The target was the HPt domain-containing protein of Endozoicomonas, possibly a single domain of it: MLDLTNLQQITDGNRAMLNSLLSEFVRTTDSDLKDLANAVSSQQKDLITRLSHRIKGAASIVGASELAELTGELETKGKQAHPDDSSELLNKIIDCYNDVSKEIDLYK

The starting binder was a nanobody (VHH): QVQLQESGGGLVQPGGSLRLSCAASGSILDIFLMGWYRQAPGKQRELVAAIDSLGITFYADSVKGRFTISRDNAKNTVYLQMNSLKPEDTAVYYCTALDLDDFPLYWGQGTQVTVSS

Folding the sequences together gives this model.
């Protein structure tokens, strides 16, 4: 579920600005998820941590709390000395993001 | 954490110009949006202008055609060129930044702009 309250406050009722920020979120997160998938498959824990943190931040900005929670879990795994297999969590993140992206399309 | 340092405020006559600058520093991940809000005495804070990471700009209707926002991404600095200033532009102007790291909108300390004859 998408909660636009924060973005609506930031954009001060400017609809074009709101739509542009949602589009920027989709564009950057599409790119970051591709990079995150590569980082997970390569077991590059520093990159997993950084990309998860970026996606968590972007998700929080647009009010995608479940996506922020899942990426926060993956960020925590990337900080562990011996991270577990992250592919199942990555799949959950991708599925959640696809739902968020569809919701954004409905609002635009 | 992001720190924002504003400069360029002051006293100016109606019709005059000022240029505000704001530099971001600290632990910056990726600044998604930079901008300026203002608050006049007894009024709510309002968006003046914003610029995203792609250079797309947004303005309040009250300032369109008079104010220009620009951004130097290499310096993480935003500028607000304010022309044809009116007494109603008198306010504290706050630099703002939205960084992907911590999610709240970061705020500078504010700089006073006073337009008075």
């Amino acid at each position: 579920m998408l909660d636009l309250t924060n973005l609506q406050q930031i954009t001060d009722g400017n609809r074009a600005m709101l739509n542009s920020l949602l589009s920027e979120f989709v564009r950057t997160t599409d790119s970051d998820l591709k990079d995150l998938a590569n980082a997970v498959s390569s077991q590059q824990k520093d990159l997993i941590t950084r990309l998860s943190h970026r996606i968590k931040g972007a998700a929080s900005i647009v009010g995608a709390s479940e996506l922020a929670e899942l990426t926060g879990e993956l960020e925590t795994k990337g900080k562990q000395a011996h991270p577990d297999d992250s592919s199942e969590l990555l799949n959950k993140i991708i599925d959640c993001y696809n739902d968020v992206s569809k919701e954004i399309d409905l609002y635009k | 954490q992001v720190q924002l340092q504003e400069s360029g405020g002051g006293l100016v006559q109606p019709g005059g110009s000022l240029r505000l600058s704001c530099a971001a520093s600290g632990s910056i991940l990726d600044i998604f949006l930079m901008g300026w809000y203002r608050q006049a005495p007894g009024k709510q804070r309002e968006l003046v202008a914003a610029i995203d990471s792609l250079g797309i700009t947004f303005y309040a209707d009250s300032v369109k055609g008079r104010f220009t926002i620009s951004r130097d991404n290499a310096k993480n600095t935003v500028y607000l060129q304010m022309n044809s200033l009116k007494p109603e532009d008198t306010a504290v102007y706050y630099c703002t930044a939205l960084d992907l790291d911590d999610f709240p909108l970061y705020w500078g300390q504010g700089t006073q702009v006073t337009v008075s004859s």

All structures and binding effects described here were predicted by computation, and none was measured. Residues are numbered sequentially along each chain, not by an antibody scheme.

The site was mostly helical, with hydrophobic side chains bordered by charged ones. In the starting model, binder Leu33, Leu47, Ala50 and Phe58 gathered around target Met17, while binder Phe32 lay against target Leu21, Glu24 and Phe25. Framework residues Tyr37 and Leu47 made hydrogen bonds to target Ile10 and Asp12, respectively, and Asp30 in CDR1 formed a salt bridge with target Arg54. CDR3 reached target Ile10, His53, Ala58, Ser60 and Ile61. Each variant was compared with its parent, the best design up to that point.

The Leu98Asn edit in CDR3 was predicted to compromise affinity severely. Leucine had rested against target Ile10 and Ile61, and with asparagine the binder could not be placed reliably. The two side chains are similar in size, so the likely cost was putting a polar amide against a hydrocarbon surface.

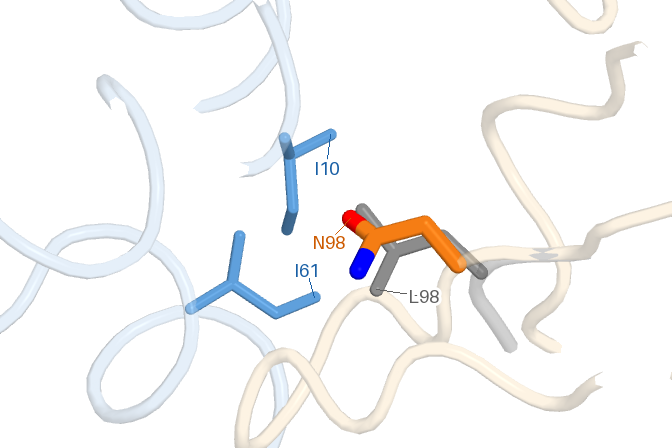
Leu98Asn overlaid on the parent's pose near target Ile10 and Ile61, with the old side chain gray, the new one orange and target residues blue. In every panel, a dashed line is a polar contact in that particular model; a bond that most other predictions lack is treated as absent in the text.

The modelled grip of the Ser53Trp/Phe58Lys/Phe103Trp variant loosened sharply. In CDR2, Ser53 had hydrogen-bonded to target Glu24 and Phe58 had covered target Met17 and Ser20, while Phe103 in CDR3 had touched target Ser60. No dependable pose emerged. The lost hydroxyl, a charge beside methionine or the added bulk could each have been responsible.

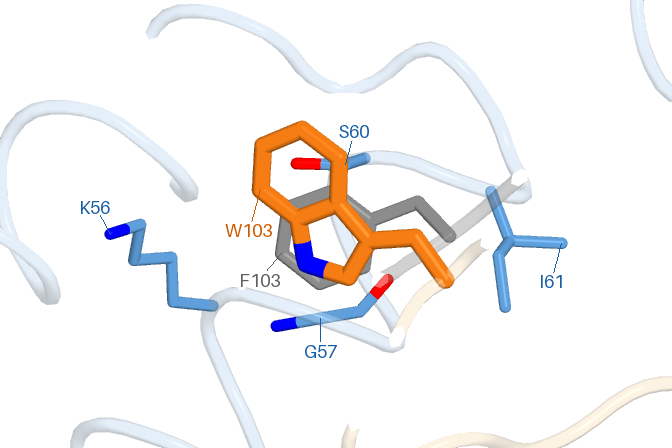
Phe103Trp beside target Lys56, Gly57, Ser60 and Ile61.

Phe58Val/Leu98Trp/Leu100Asp rendered the nanobody far less potent in predicted binding. All three positions had made nonpolar contacts: Phe58 with target Met17, Leu98 with target Ile10 and Ile61, and Leu100 with target Ala58. Shrinking one, enlarging another and charging the third left the complex unresolved, with no way to apportion the damage.

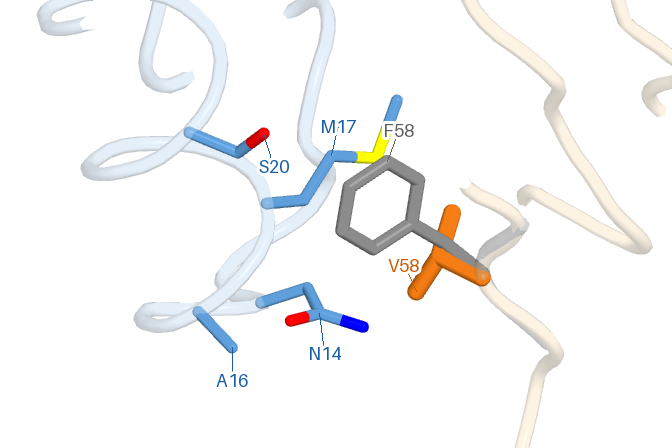
Phe58Val on the parent's pose, near target Ala16, Met17 and Ser20.

The computed outcome of Asp52Val/Phe103Ser/Leu105Met for target engagement was a loss. Val52 in CDR2 removed a negative charge near target Glu24 and touched target Leu21, and Met105 in CDR3 settled against target Ile10, which leucine had only grazed. Ser103, however, gave up the contact with target Ser60. Losing that aromatic ring may have outweighed the apparent gains.

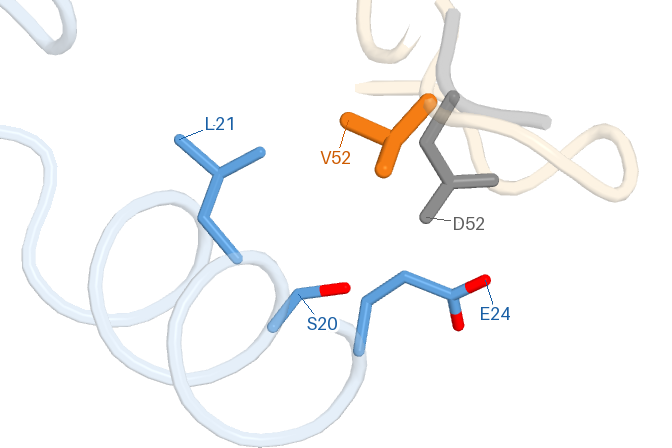
Asp52Val with target Ser20, Leu21 and Glu24.

The Phe103Leu edit alone compromised predicted affinity. The ring had leaned on target Ser60, and the leucine variant had no well-defined position on the target. Hydrophobicity alone seemed insufficient in this parent, where the ring's flat shape or reach may have mattered.

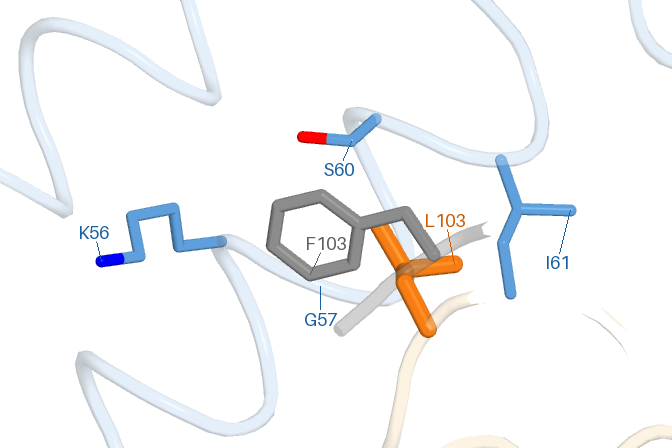
Phe103Leu near target Gly57, Ser60 and Ile61.

The grip of the Leu54Trp variant was predicted to loosen. Binder Leu54, in CDR2, had lain along target Arg27. Tryptophan often stacks well on arginine, but here the pose became uncertain, perhaps because the larger ring did not fit.

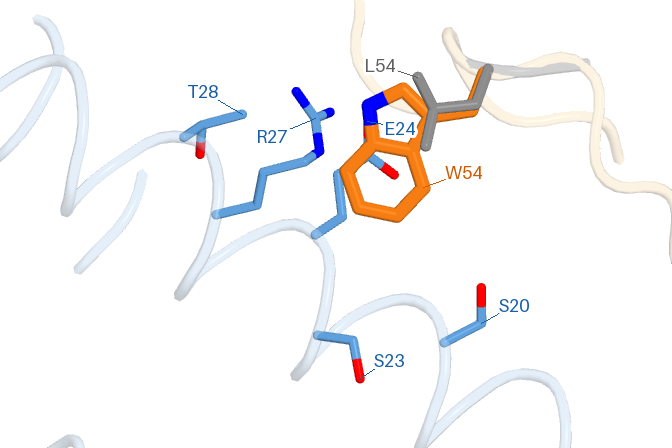
Leu54Trp on the parent's pose, beside target Ser23, Glu24 and Arg27.

Asp101Tyr left the nanobody about equally potent in predicted binding. This CDR3 position traded a hydrogen bond to target His53 for a hydrogen bond and close contact with target Arg54. Elsewhere, binder Leu98 reached target Leu21 and binder Asp52 no longer sat near target Glu24, but binder Phe32 lost target Phe25. The changes appeared to cancel, and the edit was not kept.

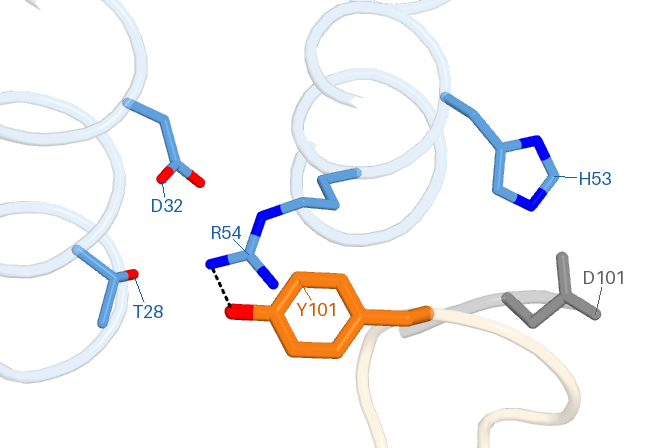
Asp101Tyr among target Thr28, Asp32, His53 and Arg54.

For Asp52Tyr/Tyr59His, both in CDR2, the predicted outcome was a loss of engagement. Asp52 had been close to the like charge of target Glu24, and Tyr59 had only brushed target Asn14. The variant gave no trustworthy pose to explain the result. As in the variant carrying Val52, removing the charge did not secure a gain, although neither variant tested that alone.

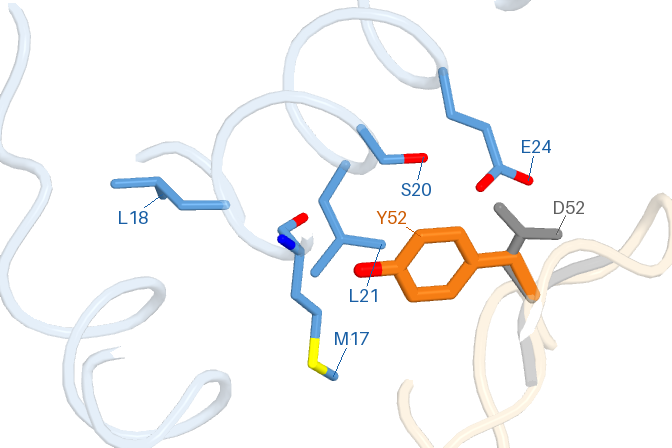
Asp52Tyr on the parent's pose, near target Ser20, Leu21 and Glu24.

The Ile56Gln/Phe58Leu/Asp101Leu edits lowered computed affinity. Binder Ile56 had skimmed target Ser20, Phe58 had covered target Met17 and Ser20, and Asp101 had hydrogen-bonded to target His53. The new contacts could not be assigned, but thinner cover over the methionine and the missing hydrogen bond were both plausible costs.

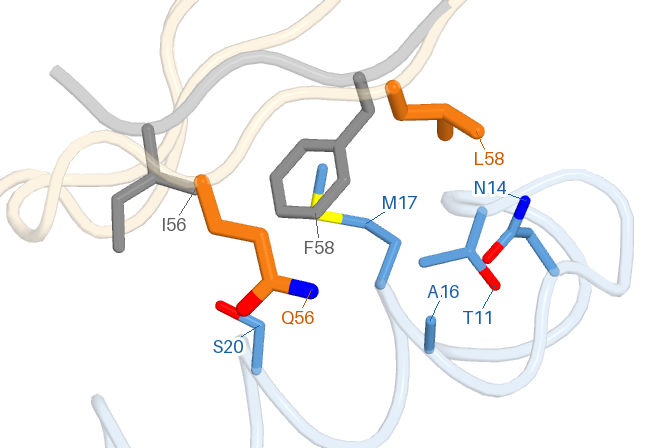
Phe58Leu and Ile56Gln with target Ala16, Met17 and Ser20.

The modelled grip of the Leu100Ser/Asp101Tyr/Asp102Thr variant tightened, and it became the parent. The binder shifted on the target. Where Leu100 had touched target Ala58, Ser100 hydrogen-bonded to target Glu24 and made a backbone hydrogen bond with target Thr28. Tyr101 lay against target Thr28, Asp32 and Arg54, and Thr102 also met that arginine, whereas Asp102 had lacked a steady partner.

The shift cost the salt bridge from binder Asp30, along with the contacts of binder Phe32 with target Phe25 and binder Leu33 with target Leu21. It also brought binder Glu46 near the like charge of target Asp12. In return, Phe32 gained target Ser20 and Leu98 gained target Leu21, while binder Phe103 now sat among target Leu21, Glu24, Phe25, Ala58, Ile61 and Val62. Small hydroxyl side chains plausibly suited the site's polar edge. Since Asp101Tyr alone had been neutral, the gain seemed to require at least one of its neighbouring edits.

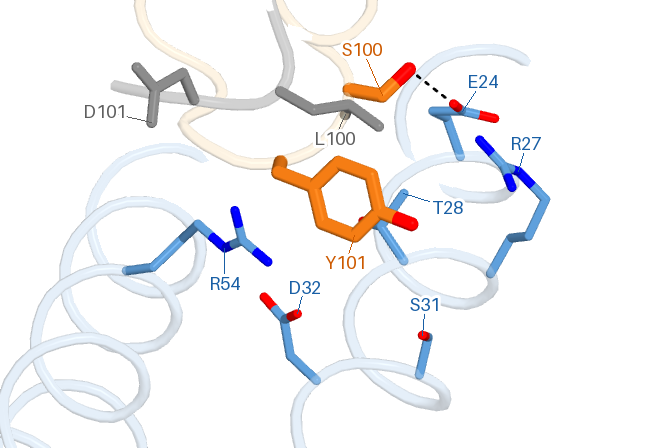
Asp101Tyr and Leu100Ser near target Glu24, Thr28, Asp32 and Arg54, with the old binder overlaid on the new pose.

Ala50Asp made the nanobody much less potent in predicted binding. This CDR2 alanine had sat against target Met17, and with aspartate no convincing complex formed. A larger, charged group was probably costly to bury beside the methionine.

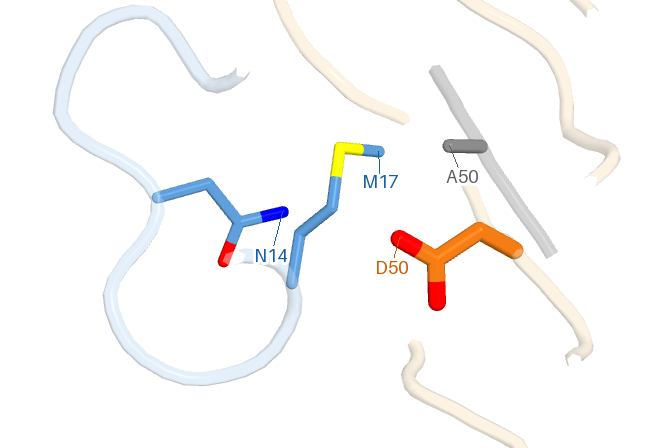
Ala50Asp beside target Asn14 and Met17.

The computed outcome of Leu29Lys/Leu33Ile/Phe58Val was a large loss of engagement. In the parent's CDR1, Leu29 had no lasting contact and Leu33 touched target Met17, while Phe58 covered target Ala16 and Met17. The variant's placement was uncertain. Disturbing two neighbours of the methionine at once was a likely cause, though the lysine could not be excluded.

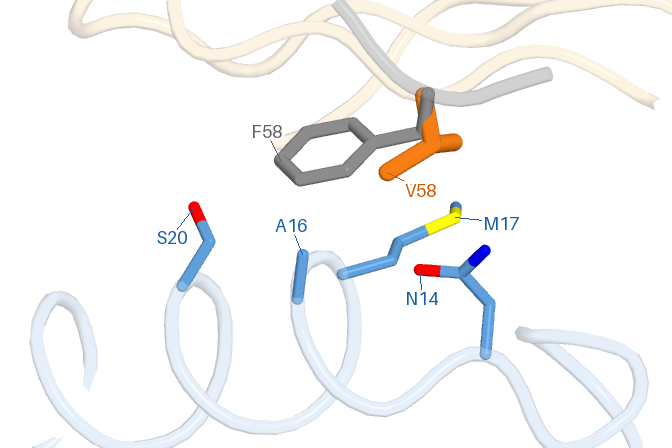
Phe58Val with target Asn14, Ala16, Met17 and Ser20.

The Leu98Ile edit boosted predicted affinity and was carried forward. Both side chains rested on target Leu21, so the contacts did not explain the gain. Isoleucine branches closer to the backbone and may have fitted more snugly or steadied the base of CDR3.

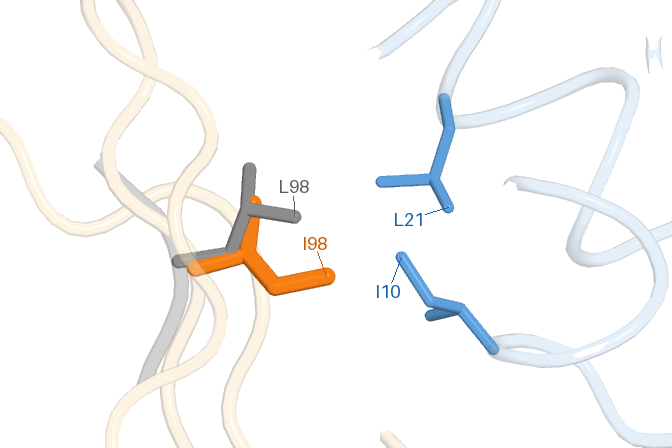
Leu98Ile near target Ile10 and Leu21.

The grip of the Phe103Leu/Pro104Gln variant was predicted to tighten greatly, and both edits passed into the parent. Leu103 kept the ring's contacts with target Phe25, Ala58 and Ile61 but gave up target Leu21, Glu24 and Val62. Pro104 had grazed target Ile61, whereas Gln104 had no stable partner. Leucine may have fitted this hydrophobic patch with less strain, or removing proline may have relaxed the loop, and the pair could not be separated. Phe103Leu had been harmful in the starting design, where the residue faced target Ser60, so that earlier result had been a poor guide to this setting.

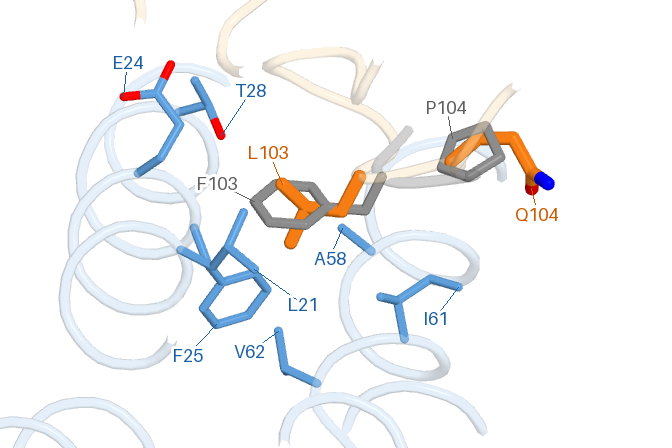
Phe103Leu and Pro104Gln with target Leu21, Phe25, Ala58 and Ile61.

Leu54Gly/Thr57Arg rendered the nanobody neither more nor less potent in predicted binding, and the parent was retained. Neither CDR2 position held a steady contact before or after, which probably explained why such large chemical changes were tolerated.

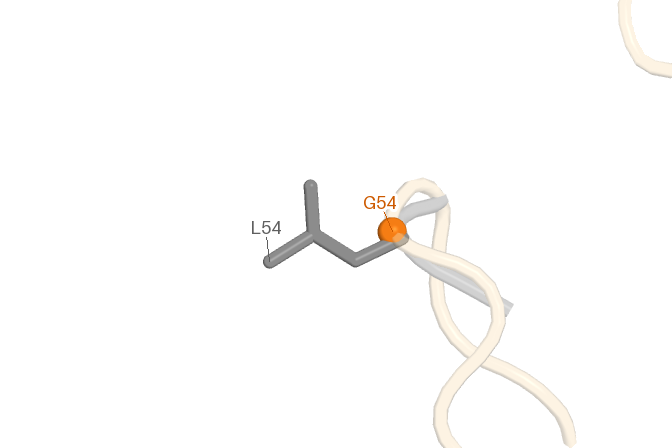
Leu54Gly, with no target residue close enough to be drawn.

The predicted outcome of Ala50Ile/Phe58Trp/Tyr101Gln for engagement was a heavy loss. Two side chains bordering target Met17 grew larger, and the ring that had lain against target Thr28, Asp32 and Arg54 was removed. With no reliable pose, crowding at the methionine and loss of the tyrosine's broad surface both remained possible causes.

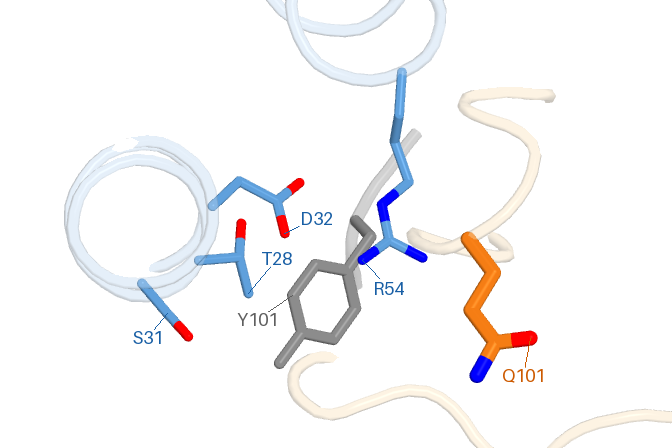
Tyr101Gln on the parent's pose, near target Thr28, Asp32 and Arg54.

The Leu33Trp/Ile98Phe/Tyr101Gln edits severely compromised computed affinity. Bulky rings replaced the aliphatic side chains touching target Met17 and Leu21, and the tyrosine was again removed. The binder found no settled position. Overfilling the hydrophobic centre was a reasonable inference, but Tyr101Gln, shared with the previous variant, might also have accounted for both losses.

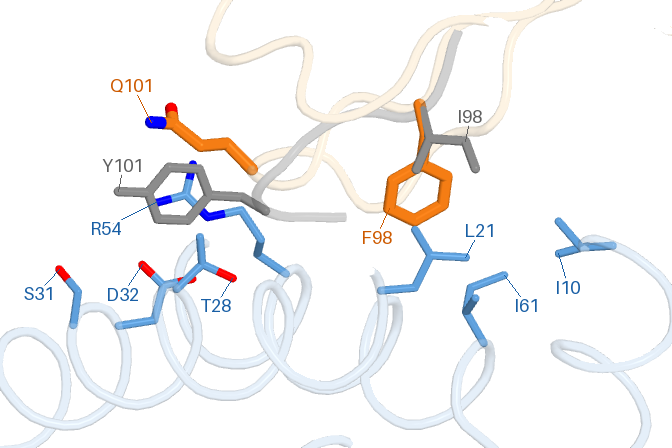
Tyr101Gln and Ile98Phe on the parent's pose, with target Leu21, Thr28, Asp32 and Arg54.

The modelled grip of the Ile98Asp/Thr102Val variant loosened drastically. Ile98 had contacted target Leu21 and Thr102 had contacted target Arg54, and the variant could not be placed with confidence. Valine kept threonine's shape while removing its hydroxyl, whereas aspartate put a charge at a hydrophobic contact. The earlier Leu98Asn result made position 98 the likelier cause, without proving it.

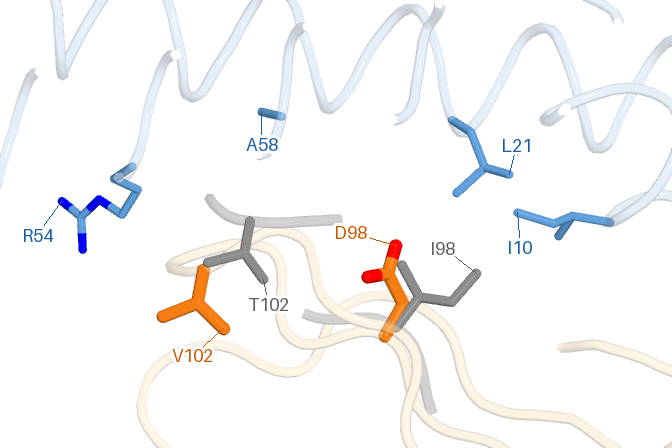
Ile98Asp and Thr102Val on the parent's pose, near target Ile10, Leu21, Arg54 and Ala58.

The best design carried Leu98Ile/Leu100Ser/Asp101Tyr/Asp102Thr/Phe103Leu/Pro104Gln, had a confidently modelled interface and was predicted to bind far better than the starting nanobody: QVQLQESGGGLVQPGGSLRLSCAASGSILDIFLMGWYRQAPGKQRELVAAIDSLGITFYADSVKGRFTISRDNAKNTVYLQMNSLKPEDTAVYYCTAIDSYTLQLYWGQGTQVTVSS

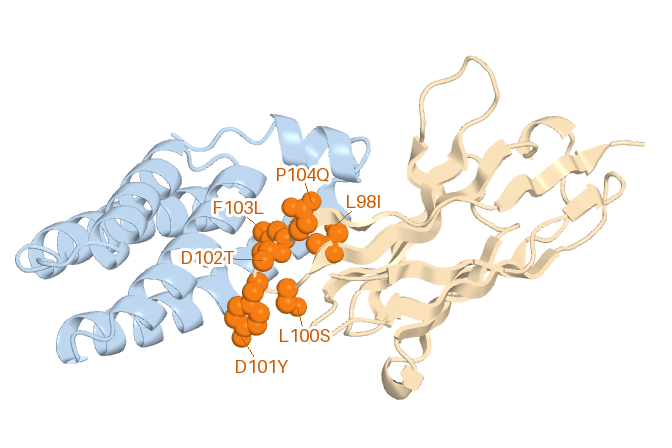
The final complex, with the target pale blue, the binder pale orange and the side chains that differ from the start as orange spheres.

The predictions favored keeping binder Leu33, Leu47, Ala50 and Phe58 around target Met17. Position 50 did best small and nonpolar, and every variant that replaced Phe58 fared worse, though always alongside other edits. Binder Phe32 against target Leu21 and the framework hydrogen bonds from Tyr37 and Leu47 persisted but were never tested by an edit. Binder Asp52, despite its initially awkward charge, ended up hydrogen-bonded to target Ser20.

In CDR3, the predictions favored a medium-sized aliphatic residue at 98, preferably isoleucine, against target Leu21. They favored Ser100, Tyr101 and Thr102 as a group along the polar edge formed by target Glu24, Thr28, Asp32 and Arg54. In that pose they preferred Leu103, paired with Gln104, against target Phe25, Ala58 and Ile61, while binder positions 54 and 57 appeared to matter little. The edits to avoid were charge at binder position 50, polar side chains at 98 and, on the weaker evidence of combined edits, extra bulk at 33, 50, 58 or 98 and loss of the ring at 101.